# Mutations in a minibinder against a Nisaea Hpt domain-containing protein

The binder covered a largely helical surface of an Hpt domain-containing protein from Nisaea, where hydrophobic side chains and a glycine-containing stretch lay among several arginines. The target sequence may represent one domain of the protein. All structures and binding effects described here were computed and would need confirmation by experiment.

Target sequence: MSETSMKEAFLRLREEFLQICRGRVDAIREQERVLRSGASATDKSSALETIRRETHTISGSSGTYGYADLSNSARSVELACGSHLAEPDGQPDDILERLAKLYADADKMFADPDIGTIPF

Starting binder, 69 residues: DDSEEAEAAIIRKIAKILEELAEYDYEREDEAREKGDISEEEYFEYFETYHREILLSLLEEYVEQVEEQ

In silico complex, binder last:
């Protein structure tokens, strides 16, 4: 088994991850629009649950492919969503600020996938 | 040809397995953290190490099968 064959297979797998991750980030952006809207408290809680779920998955999957910055910013959003759902009387400004960081990290990855580390 | 399509299908399946693993751990990891069964530090080390090892194992198996062709 050659290191070249492993690297080629990893890069093909990474490309699939990038496509999936785009869809997750797009879903998160849509839920942020709900948070910024005049939607009901129930709809905003549902949006936070969706963002929490998507950012949890992004944190794990992006970390696996060597994107530590995105993994960390996704985790940061996930934790803020969890805290707000447990104590919903707060303002979501913290979550929106953390989302901006997540989008920046995701955009850097999409623009240059090679910023990730190869795990072997 | 058929082998290129088969290889692409396997890569997509591996990608989906890894995504499902990340999704699945969401519920179990939340429960463990809420119960105090694992620290946040242990959670992060487990998550990165375990999932990275699974990725490498699946890639090695895939490459071995392809190279036998």
């Amino acid at each position: 088994m050659s290191e070249t064959s492993m690297k080629e297979a990893f890069l093909r797998l990474r490309e699939e991850f990038l496509q999936i991750c785009r869809g997750r980030v797009d879903a998160i952006r849509e839920q942020e629009r709900v948070l910024r809207s005049g939607a009901s408290a129930t709809d905003k809680s549902s949006a936070l649950e969706t963002i929490r779920r998507e950012t949890h998955t992004i944190s794990g999957s992006s970390g696996t492919y060597g994107y530590a910055d995105l993994s960390n910013s996704a985790r940061s959003v996930e934790l803020a969503c969890g805290s707000h759902l447990a104590e919903p009387d707060g303002q979501p400004d913290d979550i929106l600020e953390r989302l901006a960081k997540l989008y920046a990290d995701a955009d850097k990855m999409f623009a240059d996938p090679d910023i990730g580390t190869i795990p072997f | 040809d058929d082998s290129e399509e088969a290889e692409a299908a396997i890569i997509r399946k591996i990608a989906k397995i890894l995504e499902e693993l990340a999704e699945y751990d969401y519920e179990r990891e939340d429960e463990a953290r809420e119960k105090g069964d694992i620290s946040e530090e242990e959670y992060f080390e487990y998550f990165e190490t375990y999932h990275r090892e699974i990725l490498l194992s699946l890639l090695e198996e895939y490459v071995e099968q392809v190279e036998e062709q």

Helix 1 of the binder formed salt bridges with target R12, R24 and R52 and rested against target L13, H56 and T57. Helix 2 supplied leucines that covered target M6, A9, F10, L13 and F120.

## Trial 1: E40->Q + L59->Q

Binding to the target, given E40->Q + L59->Q, was predicted to drop sharply, and the starting design was kept. In helix 2, Q40 settled against target L79. L59 had contacted target M6, A9, F10 and L13; Q59 hydrogen-bonded to the M6 backbone but lost L13, as did binder L55. A polar amide probably suited this hydrophobic patch poorly, although neither mutation was tested alone.

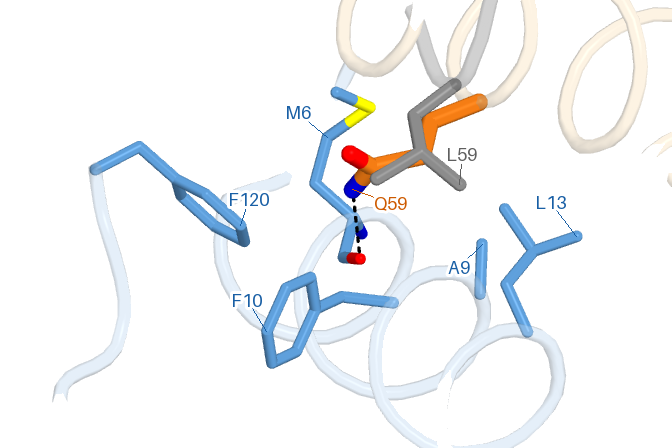
Binder L59->Q, with the old side chain in gray, the new one in orange, and target M6, A9, F10 and L13 in blue. The close-ups each come from a single predicted structure, whose polar contacts are dashed; the discussion ignores those that don't recur across predictions.

## Trial 2: R33->K + L56->M

Binding was evaluated for R33->K + L56->M, which was predicted neither to help nor to hurt appreciably and was not retained. Binder position 33 stayed near a like charge, exchanging target R52 for R75. M56 preserved the leucine's contact with target F120 and also reached P119, suggesting that this loop tolerated different hydrophobic partners.

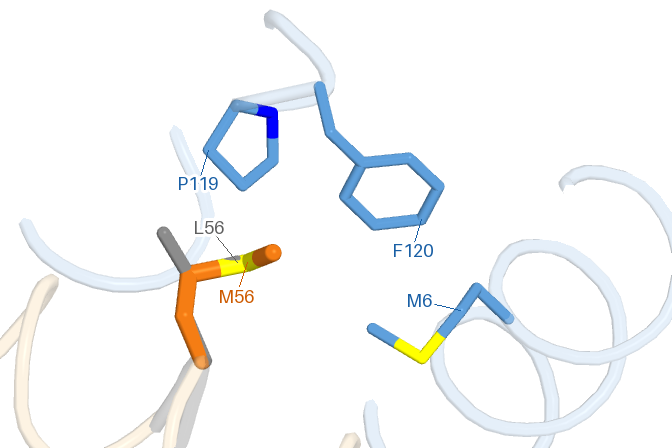
Binder L56->M with target M6, P119 and F120.

## Trial 3: D30->F + L55->F

It seemed that D30->F + L55->F left predicted affinity much lower, and the pair was discarded. F30 replaced a salt bridge to target R52 with packing alone. F55 kept the leucine's target partners, F10, L13, T64 and Y65, but binder R52 and L56 lost their contacts with target G63, P119 and F120. The missing charge, crowding by the ring at position 55, or both may have been responsible.

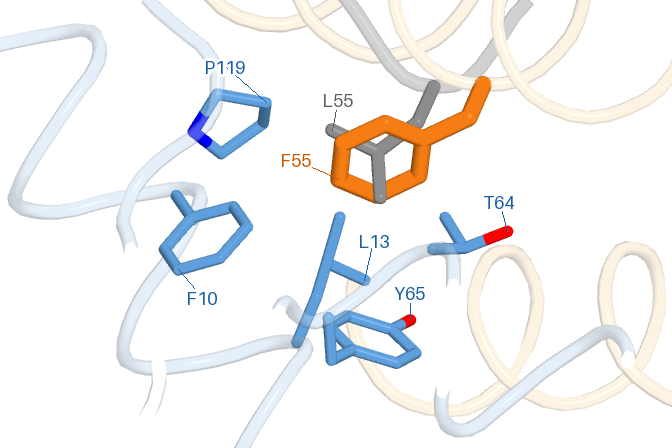
Binder L55->F with target F10, L13, T64 and Y65.

## Trial 4: A8->Q + H51->M

When A8->Q + H51->M was put into the binder, predicted affinity rose, making this the best design so far. In helix 1, A8 had only grazed target R12, whereas Q8 hydrogen-bonded to both R12 and E16. In helix 2, the flexible, nonpolar M51 packed against target T64, which histidine had scarcely reached. Binder E29 also gained a salt bridge to target R75. Either mutation could have supplied the benefit.

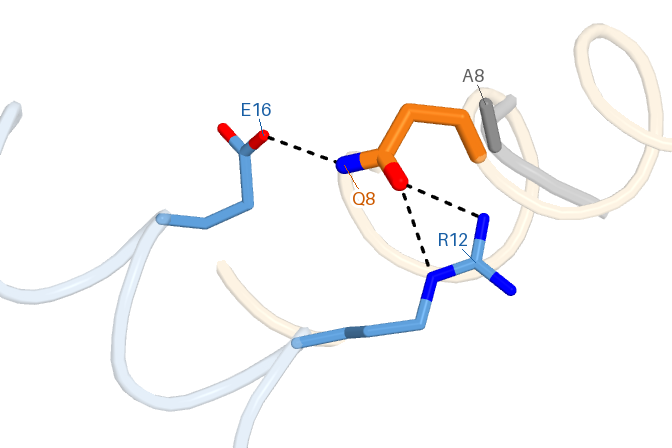
Binder A8->Q with target R12 and E16.

## Trial 5: Q8->A + Y62->F

Carrying Q8->A + Y62->F, the binder was essentially unchanged in predicted binding from the best design so far, which stayed in place. A8 gave up the hydrogen bonds to target R12 and E16, while F62 lay on target A9 as tyrosine had. This hinted that the glutamine's bonds were dispensable, unless the second mutation masked their loss.

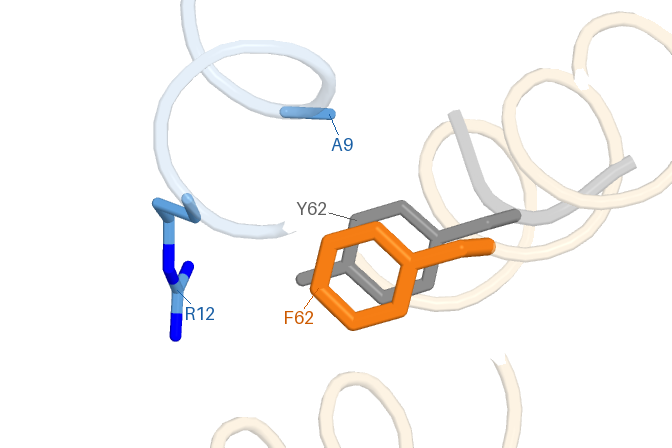
Binder Y62->F with target A9 and R12.

## Trial 6: Q8->W + A15->V

Predicted binding, given Q8->W + A15->V, stayed about level, and neither mutation was kept. W8 traded hydrogen bonds for packing against target R12 and E15. V15 reached target L13 and E16 more fully than alanine had, but binder L55 lost target L13 and Y65. The gains and losses may have cancelled.

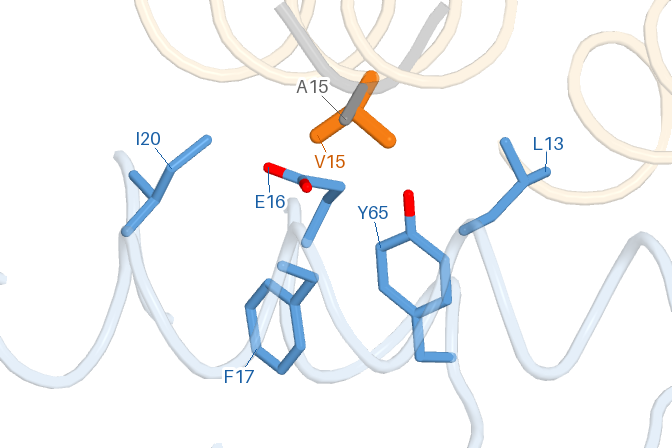
Binder A15->V with target L13, E16, F17, I20 and Y65.

## Trial 7: E19->H + E60->D

Binding was evaluated for E19->H + E60->D, which was predicted to hurt it severely and was rejected. In helix 1, E19 had formed a salt bridge with target R24 and a hydrogen bond with S61. H19 still lay on target I20 but offered R24 only a hydrogen bond. The shorter D60 kept target M1 and lost M6. Weaker charge pairing and reduced reach were both plausible causes.

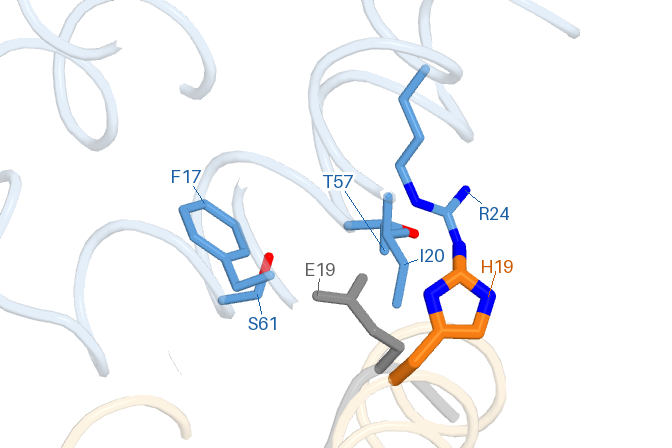
Binder E19->H with target I20, R24 and S61.

## Trial 8: L56->G + V63->T

It appeared that L56->G + V63->T left computed affinity lower, so the pair was dropped. Glycine removed the side chain that had covered target F120, and T63 kept target S5 and M6 but lost M1. Binder L55 also parted from target L13 and Y65. Reduced hydrophobic coverage probably contributed, and glycine may have destabilized helix 2.

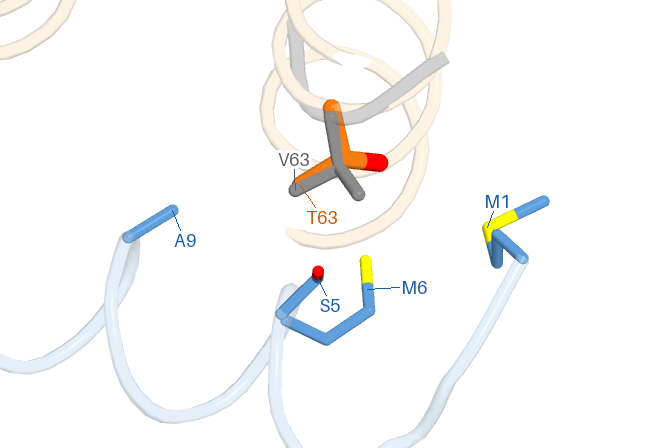
Binder V63->T with target M1, S5, M6 and A9.

## Trial 9: E19->Y + R52->K + E67->K

When E19->Y + R52->K + E67->K was introduced, predicted affinity fell, and the set was not kept. Y19 spread across target F17, I20, R24, T57 and S61 but could not reproduce the salt bridge to R24. Binder K52 stayed on target P119, while K67 lost the glutamate's hydrogen bond to target S5. Broader packing apparently did not make up for the lost polar interactions.

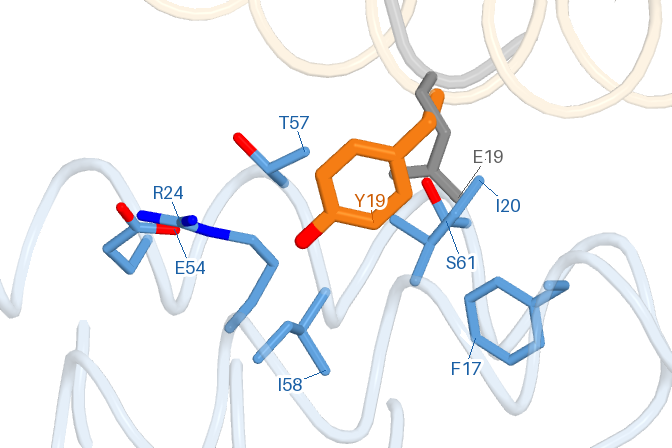
Binder E19->Y with target F17, I20, R24, T57 and S61.

## Trial 10: I11->V + E19->N + R52->N

Carrying I11->V + E19->N + R52->N, the binder was greatly impaired in predicted binding relative to the best design so far and was set aside. Previously, binder I11 had contacted target R12 and L13, E19 had paired with target R24, and binder R52 had rested on target P119. The variant could not be placed reliably on the target, so its contacts offered no explanation.

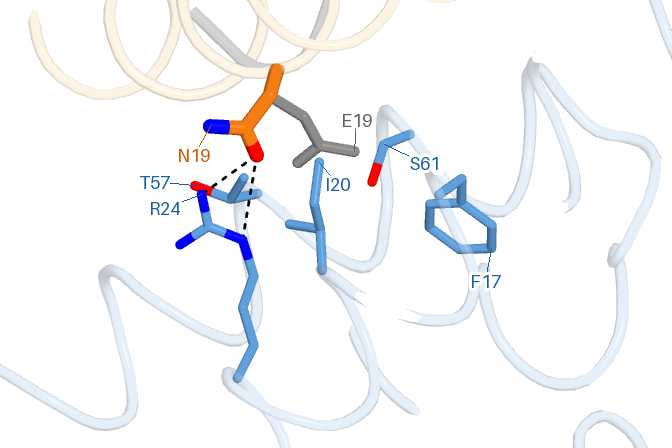
Binder E19->N with target I20, R24 and S61.

## Trial 11: E7->Y + E48->N + V63->Y

Binding to the target, given E7->Y + E48->N + V63->Y, was predicted to drop, and the mutations were discarded. Y7 lost the salt bridge to target R12 and found no lasting partner, while position 48 remained only marginally in contact. Y63 kept target M1 and S5 but lost M6, as did binder E60. Removal of the charge pair or a poor fit of the larger ring at position 63 could explain the decline.

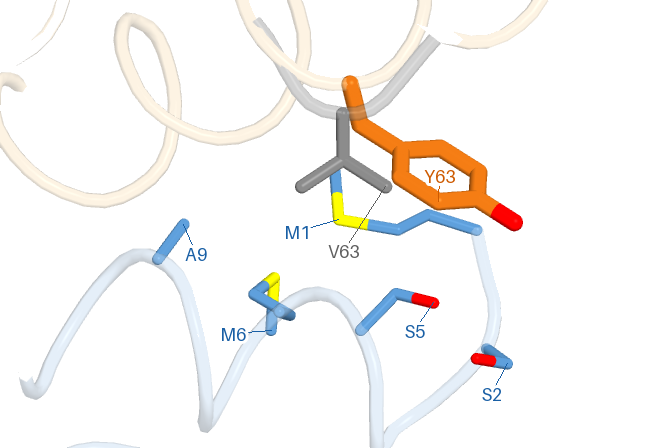
Binder V63->Y with target M1, S5 and M6.

## Trial 12: E48->L + L56->I

Binding was evaluated for E48->L + L56->I, which was predicted to help and gave the new best design so far. E48 had merely brushed target S71, whereas L48 lay over target G60 and G63. Glycines leave the helix backbone exposed, and a nonpolar side chain may have covered it well. I56 kept target F120, and binder F44 and R52 gained target S59 and T64, respectively. The contacts pointed toward L48, but its effect was not isolated.

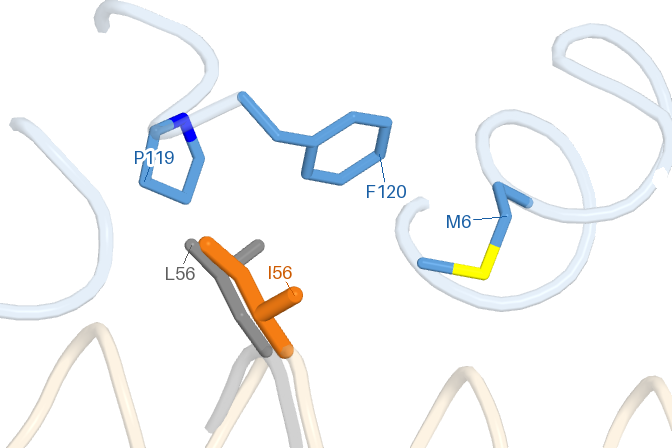
Binder L56->I with target M6, P119 and F120.

## Trial 13: A22->D + E23->D

It seemed that A22->D + E23->D left modelled affinity far lower, and the pair was rejected. A22 had nestled against target T57, G60 and S61, with a backbone hydrogen bond to H56; D22 retained only T57. D23 lost the salt bridge to target R24 despite keeping its charge. Position 22 was probably too confined for a carboxylate, and aspartate too short at position 23.

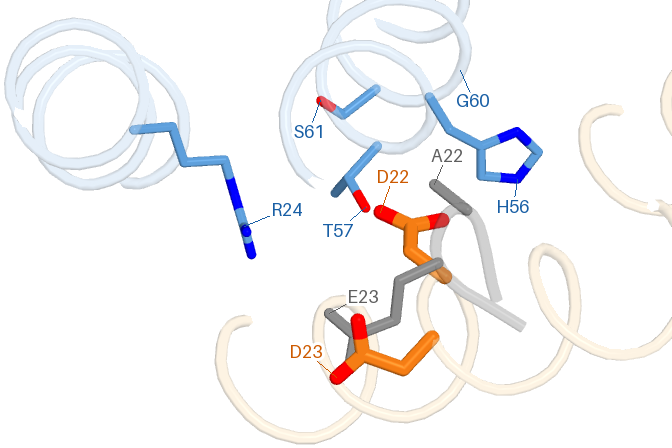
Binder A22->D + E23->D with target R24, H56, T57, G60 and S61.

## Trial 14: R12->H + I14->Y

When R12->H + I14->Y was put into the binder, predicted affinity roughly held, and the pair was not adopted. Binder H12 replaced a salt bridge to target E16 with a hydrogen bond. Y14 hardly reached target L13, against which isoleucine had packed, and binder L55 and L59 also lost that residue. The contacts did not explain why these losses were tolerated.

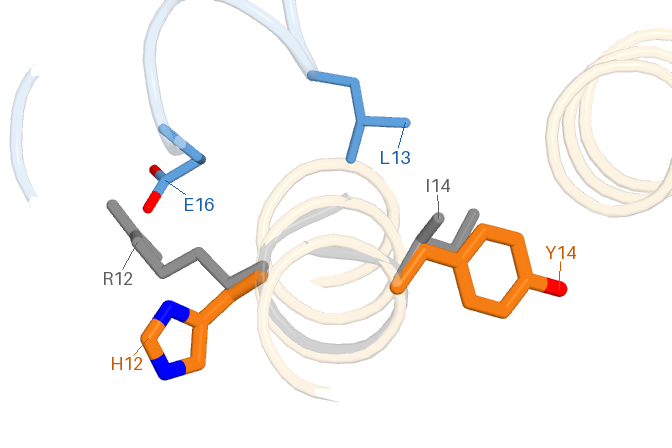
Binder R12->H + I14->Y with target L13 and E16.

## Trial 15: Q8->S + L55->M + I56->F

Carrying Q8->S + L55->M + I56->F, the binder was improved in predicted binding and became the best design so far. S8 kept a hydrogen bond to target R12 but not E16, and M55 retained target F10, L13 and T64 but not Y65. F56 reached target M6 as well as F120, possibly filling the space between them better than isoleucine. In helix 1, E23 and D25 gained packing against target R24 and H56, and E27 paired with target R53. No single mutation could be credited.

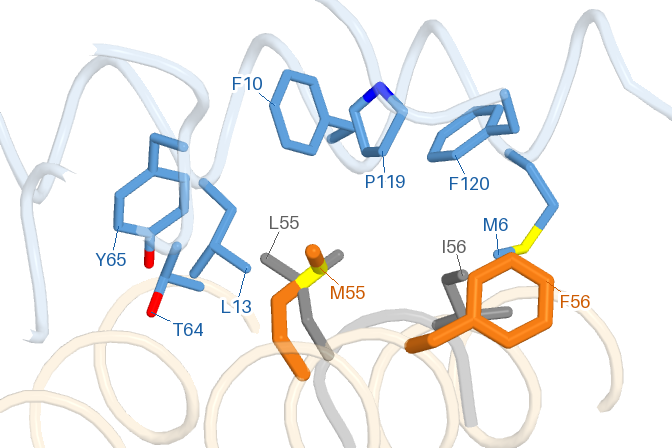
Binder L55->M + I56->F with target M6, F10, L13, T64 and F120.

## Trial 16: M51->H + L59->I + E60->Q

Predicted binding, given M51->H + L59->I + E60->Q, dropped steeply, and the set was discarded. H51, like the methionine in this design, only skimmed target T64, and Q60 kept target M1 and M6. I59 retained target M6, F10 and L13 but lost A9, while binder D25 lost target H56. Isoleucine, which branches closer to the backbone, may have fitted less well than leucine, though the other mutations could have contributed.

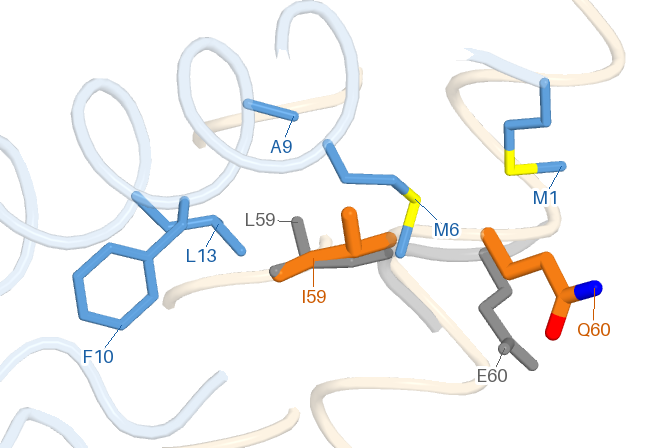
Binder L59->I + E60->Q with target M1, M6, A9, F10 and L13.

## Trial 17: E60->S + Y62->L

Binding was evaluated for E60->S + Y62->L, which was predicted to hurt it and was not retained. S60 gave up most of the glutamate's contact with target M1 and M6. L62 lost both the tyrosine's packing against target A9 and its hydrogen bond to target R12. Both replacements were probably too short to cover this part of the target.

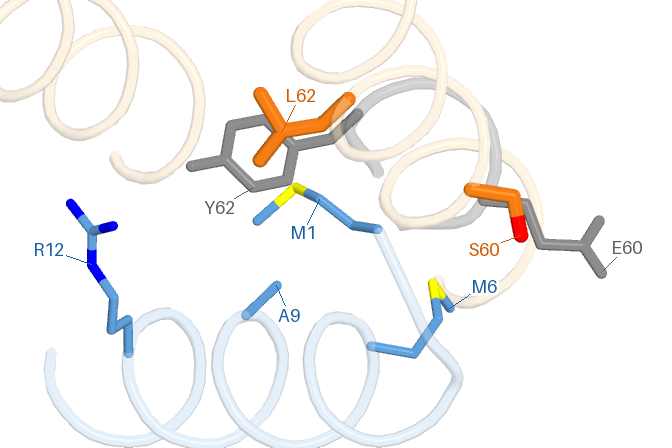
Binder E60->S + Y62->L with target M1, M6, A9 and R12.

## Trial 18: E7->I + E20->K

It appeared that E7->I + E20->K left predicted affinity lower, so neither was kept. I7 touched target R12 but could not form the earlier salt bridge, and binder position 20 had no stable target partner before or after. The lost charge pair was a likely cause, consistent with trial 11, although a less negative binder may also have suited this arginine-rich surface less well.

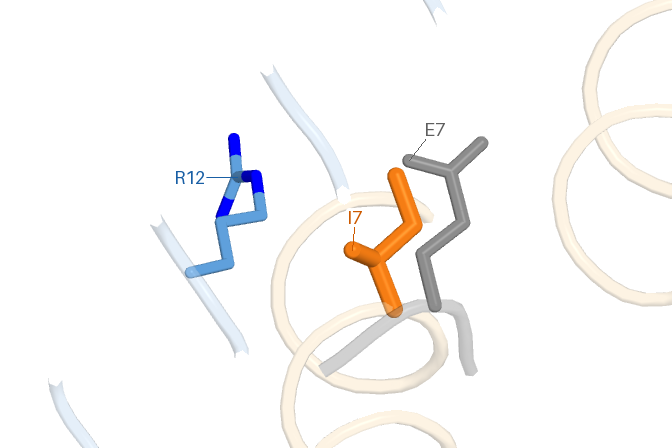
Binder E7->I with target R12.

## Trial 19: A15->V + L59->F

When A15->V + L59->F was introduced, computed affinity fell sharply, and the pair was rejected. V15 added target L13 and F17 to the alanine's contact with E16, and F59 added target F120 to the leucine's partners. However, binder E60 and E64 lost target M6 and M1, respectively. Because V15 had been tolerated in trial 6, in a different background, crowding by F59 seemed the likelier cause.

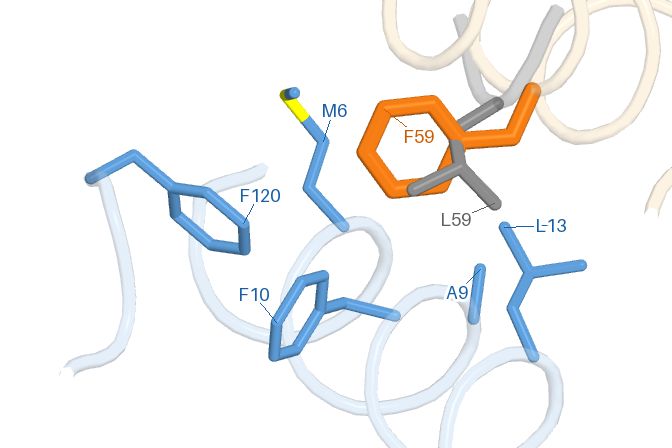
Binder L59->F with target M6, A9, F10, L13 and F120.

## Final design: A8->S + E48->L + H51->M + L55->M + L56->F

The best design overall came from trial 15 and built on trials 4 and 12. It was predicted to bind far better than the starting design, and its interface was modelled with confidence.

Final sequence: DDSEEAESAIIRKIAKILEELAEYDYEREDEAREKGDISEEEYFEYFLTYMREIMFSLLEEYVEQVEEQ

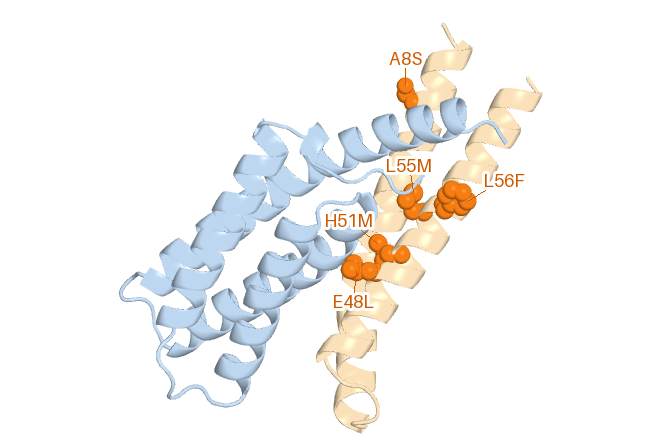
The final complex, with the target in pale blue, the binder in pale orange, and side chains that differ from the start as orange spheres.

## What the predictions favored

On helix 2, the predictions favored well-fitted hydrophobic side chains. Leucine was preferred at position 59, against target M6, A9, F10 and L13; every variant with glutamine, isoleucine or phenylalanine there fared far worse. Around it, the favored binder placed M55 on target F10, L13 and T64, F56 between target M6 and F120, and L48 over target G60 and G63. Binder E60, Y62 and the compact V63 covered the target's N-terminal region.

On helix 1, they favored glutamates long enough to reach the target's arginines, with E7 facing R12 and both E19 and E23 facing R24. Binder D30 paired with target R52, and the small A22 fitted beside target T57. Binder position 8 accepted varied side chains.

The predictions disfavored variants that removed these salt bridges, put polar groups at binder positions 22 or 59, truncated positions 56, 60 or 62, or placed aromatic rings at 55, 59 or 63. Added contacts alone did not ensure better predicted binding. Because mutations were always tried in combination, each of these positional preferences remained an inference.